# Editing a minibinder against flagellar protein FliT

The target is FliT from Gammaproteobacteria: MDNNELLKPLQEILERAEALLDLAEAQQWEELDAAASNYQQHVTFLNDDVYLKAIQDAALVDEAKALIAKIQVMNDDLNAHTTLQRDKIASELRQIVQSGKALNAYGQ

The starting binder has 67 residues: SSSSSSSPSSLAARLKALEKFTDEKLEKISDQIDELSFRLDDIKNENPNGNAKARAAARRLARRARQ

Computed backbone of the complex, before any changes:
Amino acid sequence: MDNNELLKPLQEILERAEALLDLAEAQQWEELDAAASNYQQHVTFLNDDVYLKAIQDAALVDEAKALIAKIQVMNDDLNAHTTLQRDKIASELRQIVQSGKALNAYGQ
Amino acid sequence: SSSSSSSPSSLAARLKALEKFTDEKLEKISDQIDELSFRLDDIKNENPNGNAKARAAARRLARRARQ
Repeated sequence: MDNNELLKPLQEILERAEALLDLAEAQQWEELDAAASNYQQHVTFLNDDVYLKAIQDAALVDEAKALIAKIQVMNDDLNAHTTLQRDKIASELRQIVQSGKALNAYGQ
Repeated sequence: SSSSSSSPSSLAARLKALEKFTDEKLEKISDQIDELSFRLDDIKNENPNGNAKARAAARRLARRARQ
């Protein structure tokens, strides 16, 4: 098996992580959730003794870890972006509730 | 066009969905990627008892403590 083909599944996971970030930036949360489930399945499939041994036998561990480091950065960015969106929505909701309390106090 | 998502009940539903998504899916994905990284470390060091899953969970907890 070609050494470049052994790294392709990890390169595909990196591309999927980038696509998830694009969906989060576009605020397409339903599509993001479905794509994230598919992404998780692909990662689970590669977390496999046969695949990892092939990486070891081809002496590609350092290259695989470099790709995984990029994937970790993309996942951290995705987590930061969705956390920021959670905080923004929570703040907006809190402000609306606070404004409703003030208006309700006067309108009674 | 699609700007009708500002109502309080719509915002609350979206917040709940994002909290569930981040707490359930993103955390598990990050744990699985970290586990894969630690398994590669174990293979490089020829350590079959490295318990990469437990190490990934510990790393996740350390990241959350910094947030």

The site runs along FliT's helices, with the binder's first helix lying against them. At one end, binder Leu11, Leu18 and Phe21 meet a surface that includes target Trp29, Leu32 and Ile89. In the middle, binder Leu26, Ile29 and Ile33 face a mixture of hydrophobic and amide side chains. At the other end, binder Leu36 and Leu40 rest against target Leu52 and Ile68, with salt bridges nearby.

All structures and outcomes here are computer predictions, not measurements. Each trial edits the best design so far, called the parent.

## Trial 1: L36H

With L36H on the binder, predicted binding rises over the parent. Leu36 lies against target Asn47, Leu52 and Ile68. His36 keeps the hydrophobic contacts, adds packing and a hydrogen bond at target Leu46, and bonds to Asn47 through its own backbone. The bond to Leu46 reaches the target's backbone, suggesting that this spot suits a ring that can both fill space and satisfy a polar group.

Elsewhere, binder Ser30 and Gln32 gain hydrogen bonds while Glu35, Ser37 and Arg39 lose some. This variant becomes the parent.

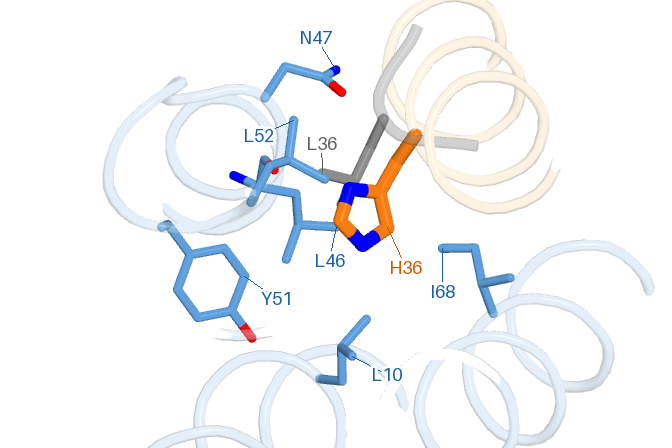
L36H, with the old side chain in gray, the new one in orange, and target residues including Leu46, Asn47, Leu52 and Ile68 in blue. Here and below, any dashes link polar atoms that lie close in one sampled model; the text goes by what most predictions agree on, which may be fewer bonds.

## Trial 2: S30N

In terms of predicted binding, S30N is neither a gain nor a loss. Binder Ser30 hydrogen-bonds to target Asn75 and Asn79, whereas the longer Asn30 only grazes them, and binder Ile33 loses contact with Asn75. The serine's bonds therefore seem dispensable. The parent stays as it is.

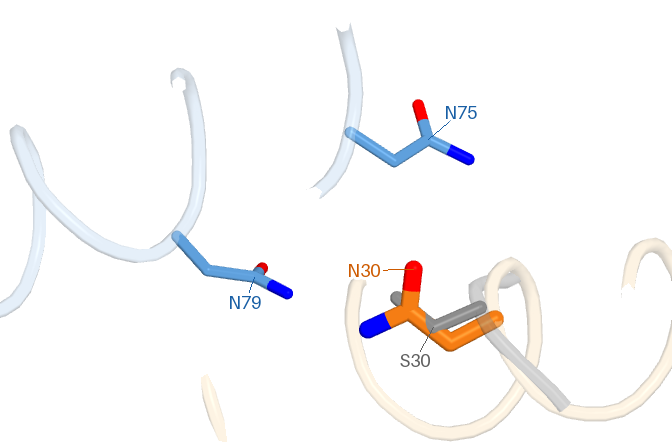
S30N beside target Asn75 and Asn79.

## Trial 3: L40N

In silico, the L40N variant's affinity falls far below the parent's. Binder Leu40 nestles against target Val61, Ala64 and Lys65. With asparagine, the model cannot place the binder reliably, so there are no new contacts to read. A polar amide is probably a poor substitute on this largely nonpolar patch. Leu40 stays.

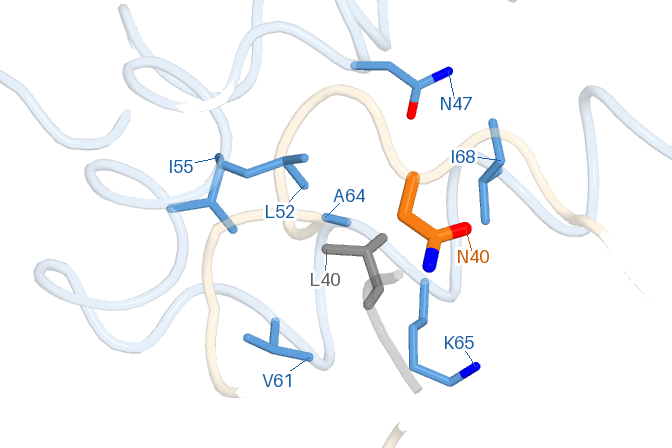
L40N overlaid on the parent's pose, among target residues including Val61, Ala64, Lys65 and Ile68.

## Trial 4: D34V

The D34V change seems to hurt predicted binding. Binder Asp34 hydrogen-bonds to target Gln72, while valine has no polar side-chain atoms and hardly reaches it. Binder His36 gains a bond to target Asn47, but binder Leu11, Ile33 and His36 each lose some packing. The missing Gln72 bond is a plausible cause, as is valine's modest tendency to form helices. Asp34 is kept.

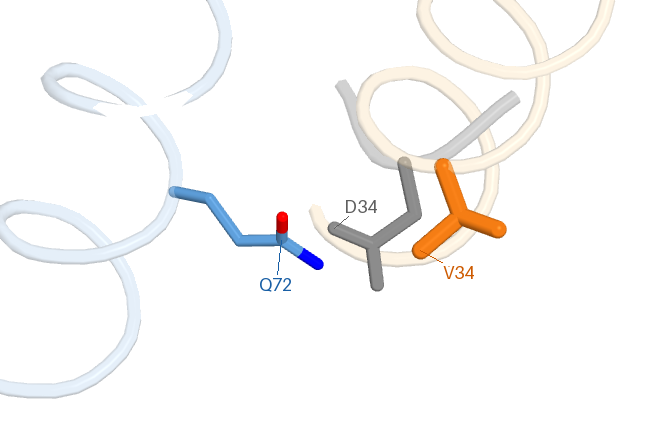
D34V next to target Gln72.

## Trial 5: D23R

The model says D23R leaves the interface about as strong as the parent's. Neither aspartate nor arginine at binder position 23 makes a lasting contact with FliT, which likely explains why even a charge reversal is tolerated. The edit is not carried forward.

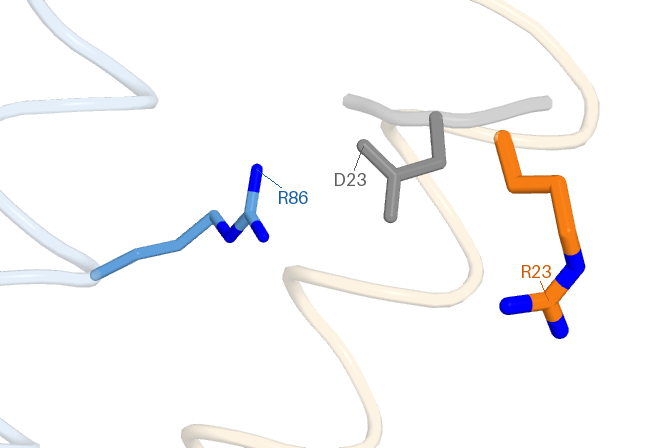
D23R shown with target Arg86.

## Trial 6: L40D

With L40D on the binder, predicted binding drops sharply. No trustworthy bound arrangement emerges to compare with Leu40's fit against target Val61, Ala64 and Lys65. Although aspartate could in principle pair with lysine, stripping water from a charge on a nonpolar surface is costly. Together with L40N, this suggests that the position needs hydrophobic bulk. The parent keeps leucine.

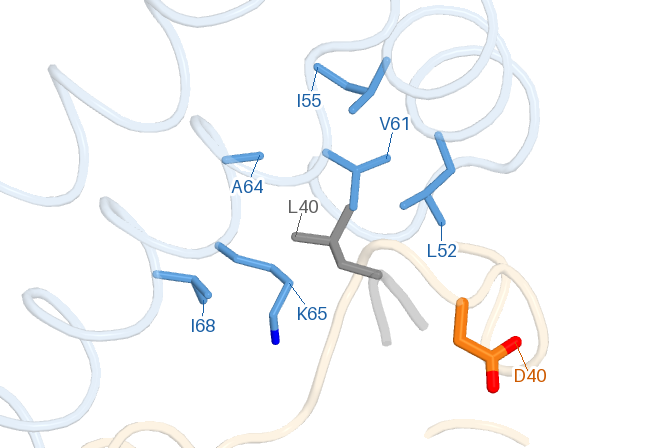
L40D overlaid on the parent's pose, with target residues including Leu52, Val61, Ala64 and Lys65.

## Trial 7: I43S

In terms of predicted binding, I43S is a large step backward. Binder Ile43 leans on target Gln56. Ser43 still touches that residue and adds a hydrogen bond to it, while binder Leu40 gains contact with target Leu52. However, binder Ser30 and Ile33 lose target Asn75, and binder Ser37 loses target Ile68. A new hydrogen bond apparently cannot replace the larger nonpolar side chain, which may help seat the helix. Ile43 stays.

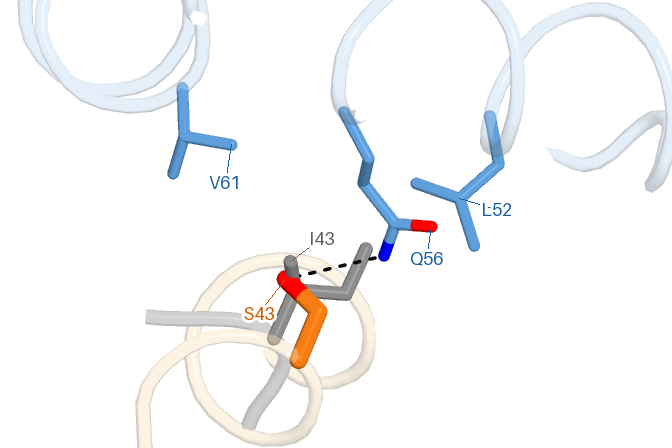
I43S with target Leu52, Gln56 and Val61.

## Trial 8: P8A

The P8A variant's computed affinity is on par with the parent's. Binder Pro8 rests on target Ile96 at the edge of the site, and Ala8 only brushes target Leu93 and Ile96. This peripheral packing seems to contribute little. The parent is unchanged.

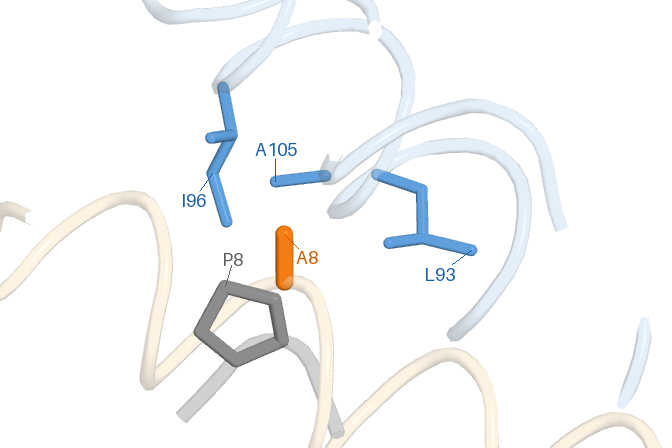
P8A with target Leu93, Ile96 and Ala105.

## Trial 9: L26R

The L26R change seems to do little to predicted binding. Binder Leu26 sits against target Leu78. Arg26 instead lies along target Asn79 and hydrogen-bonds to its backbone and to target Thr82 and Thr83, but brings its positive charge near target Arg86. Binder Arg14 gains contacts with target Gln27 and Trp29, while binder Lys25 loses hydrogen bonds to target Asp33 and Ser37. The gains and costs may cancel, and Leu26 is retained.

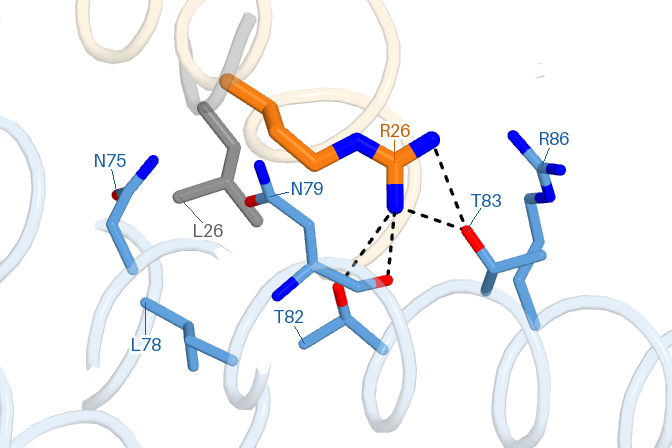
L26R among target residues including Leu78, Asn79, Thr82, Thr83 and Arg86.

## Trial 10: D41T

The model says D41T greatly weakens the interface. Binder Asp41 forms a salt bridge with target Lys65, the lysine that binder Leu40 also touches. With threonine, the binder's placement is too uncertain to assign contacts. The charge pair may anchor this end of the helix, though threonine's branched side chain could also disturb the helix itself. Asp41 stays.

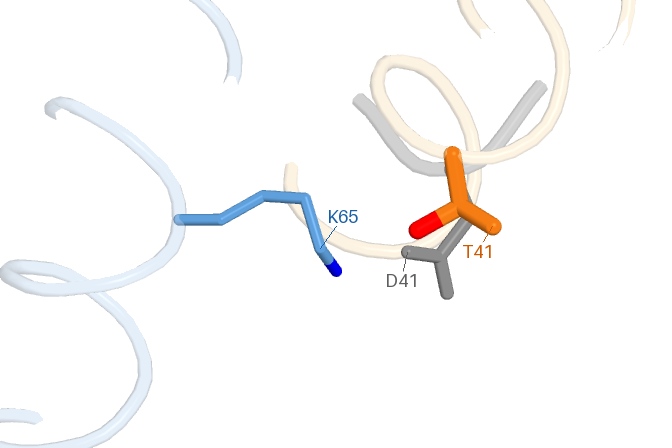
D41T overlaid on the parent's pose, beside target Lys65.

## Trial 11: I33L

With I33L on the binder, predicted binding is essentially flat. Ile33 fits among target Val43, Ile68, Ile71, Gln72 and Asn75, and leucine keeps all but Gln72. Binder Leu11 and Gln32 also shed some packing. This patch appears to accept either shape of a similarly sized hydrophobic side chain. The parent keeps Ile33.

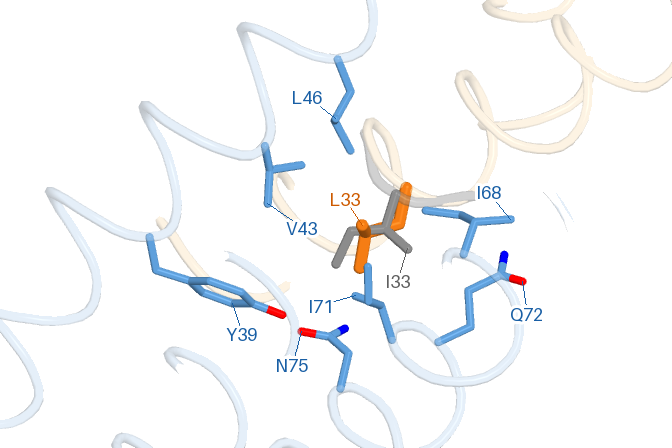
I33L among target residues including Val43, Ile68, Ile71, Gln72 and Asn75.

## Trial 12: R59N

In terms of modelled binding, R59N leaves the design level with the parent. Arg59, on the binder's second helix, forms a salt bridge with target Asp76. Asn59 has no persistent partner, and binder His36 loses contact with target Leu52. Compared with D41T, this suggests that salt bridges differ greatly in value with their location. The edit is set aside.

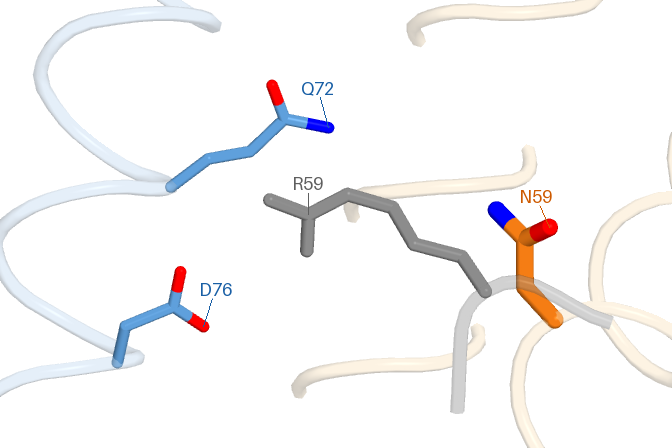
R59N with target Gln72 and Asp76.

## Trial 13: D34Y

In silico, the D34Y variant's affinity declines relative to the parent. Binder Tyr34 trades aspartate's hydrogen bond to target Gln72 for packing against it, and bonds to target Asp76 instead. Binder Thr22 gains contacts with target Thr82 and Arg86, while binder His36 loses target Leu52. Both valine and tyrosine give up the Gln72 bond and fare worse, so that bond may matter more than added contact. Asp34 remains.

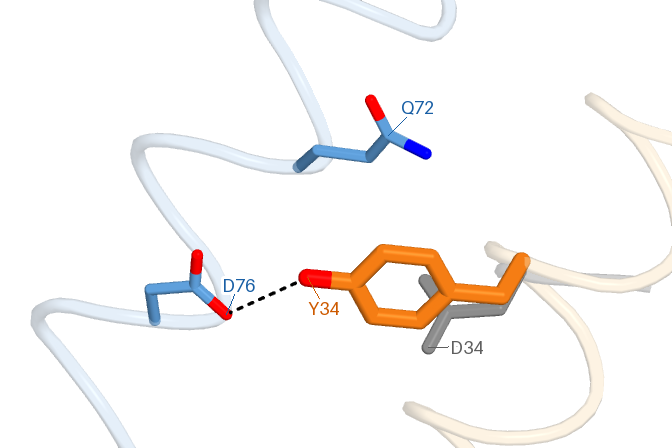
D34Y beside target Gln72 and Asp76.

## Trial 14: S30D

The S30D change seems to make no real difference to predicted binding. Binder Asp30 preserves serine's hydrogen bonds to target Asn75 and Asn79, while binder Ile33 again loses Asn75. These neutral amides apparently offer no reward for added charge. Serine, asparagine and aspartate all perform similarly, and Ser30 stays.

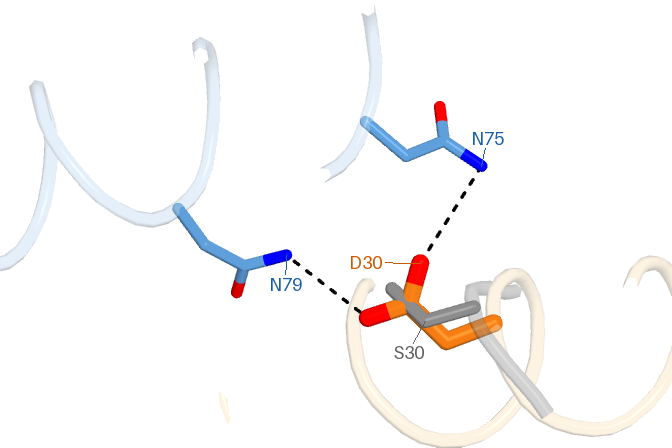
S30D beside target Asn75 and Asn79.

## Trial 15: E27D

The model says E27D strengthens the interface. Binder Glu27 has no stable target contact, and the shorter Asp27, with the same charge, only skims target Asn79. Arg63 on the binder's second helix now also settles against Asn79. The benefit may be indirect, as these contacts do not clearly explain it. The new parent carries L36H+E27D.

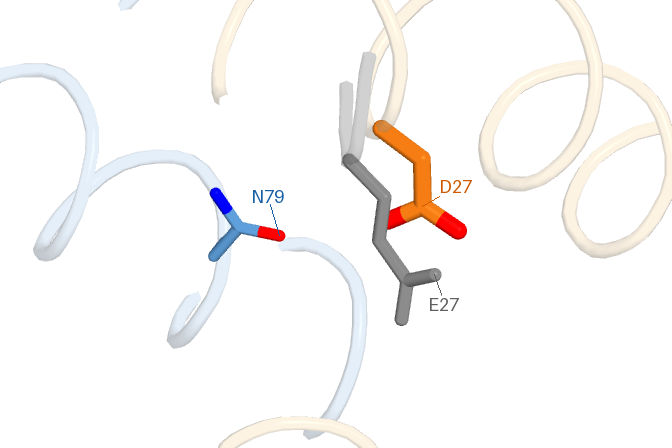
E27D near target Asn79.

## Trial 16: L26H

With L26H on the binder, predicted binding falls steeply. In this parent, Leu26 contacts target Leu78, Asn79 and Thr82, but His26 retains only Asn79. Packing also shifts along the helix: binder Arg14 moves from target Ile89 to Trp29, and binder Phe21 loses target Asp33.

Arginine, tried in the earlier parent, also gives up Leu78 but forms new hydrogen bonds. Histidine may suffer because it loses packing without such compensation. Leu26 is kept.

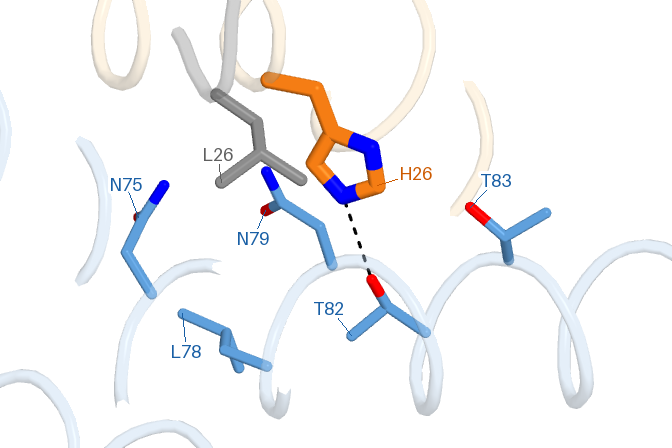
L26H among target residues including Leu78, Asn79 and Thr82.

## Trial 17: H36L

In terms of predicted binding, H36L is a major setback. The restored binder leucine still meets target Leu52 and Ile68 but lacks histidine's interactions with target Leu46 and Asn47. Binder Gln32 switches its hydrogen bonding from target Asn47 to Thr44, while binder Ser30 loses a bond and Glu35 and Ser37 regain theirs. As in the first trial, histidine's ability to both pack and bond appears valuable. His36 stays.

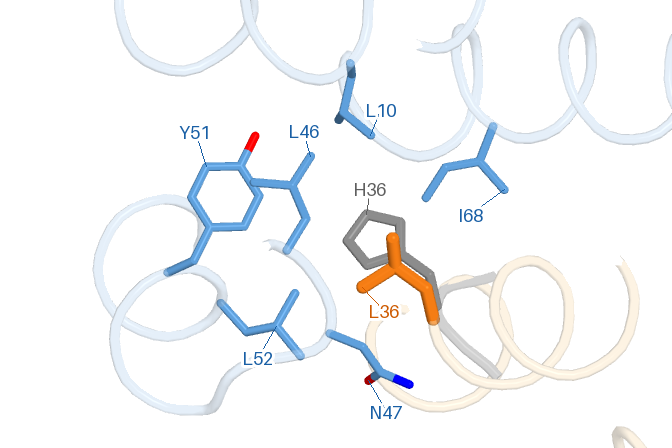
H36L among target residues including Leu46, Asn47, Leu52 and Ile68.

## Trial 18: R39K

The R39K variant's computed affinity is far below the parent's. Binder Arg39 hydrogen-bonds to the backbone of target Asn47, pairs with target Asp49 and lies against target Leu52. Lys39 instead touches target Val43 and bonds to target Thr44, and binder Gln32 and His36 lose some packing. Positive charge alone seems insufficient: arginine's broad, flat guanidinium group can probably span partners that lysine's amine cannot. Arg39 is retained.

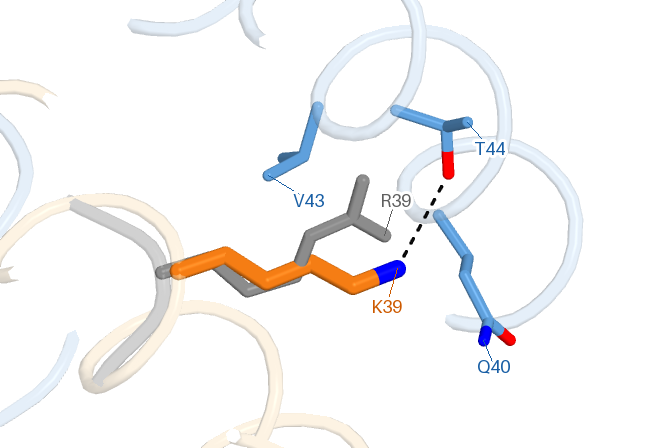
R39K with the parent binder overlaid on the new pose, beside target Gln40, Val43 and Thr44.

## The final design

The best design carries L36H+E27D and is predicted to bind far better than the starting binder.

Its sequence is: SSSSSSSPSSLAARLKALEKFTDEKLDKISDQIDEHSFRLDDIKNENPNGNAKARAAARRLARRARQ

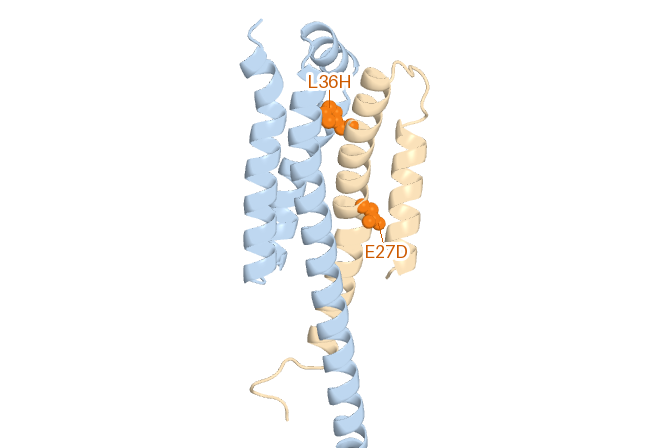
The whole final complex, with FliT in pale blue, the binder in pale orange, and the side chains changed by L36H+E27D as orange spheres.

## What FliT wants from a binder

The predictions favor a well-matched stretch from binder position 36 to 43. They prefer histidine over leucine at 36, where it reaches the backbone of target Leu46, and arginine at 39, facing target Asn47 and Asp49. They also favor hydrophobic leucine at 40 against target Val61 and Ala64, aspartate at 41 opposite target Lys65, and isoleucine at 43 against target Gln56.

Nearer the middle, the predictions favor binder Asp34 bonded to target Gln72 and, for less clear reasons, aspartate over glutamate at 27. Binder position 26 accepts leucine's packing or arginine's hydrogen bonds, and 33 accepts isoleucine or leucine. Positions 8, 23, 30 and 59 tolerate the edits tried. Binder Leu18, Phe21, Lys25 and Ile29 also line the interface, but their importance is untested.

The modelled results argue against small polar or acidic residues at binder position 40, serine at 43, threonine at 41, histidine at 26, and valine or tyrosine at 34. They also argue against lysine at 39, where matching the charge does not preserve the contacts.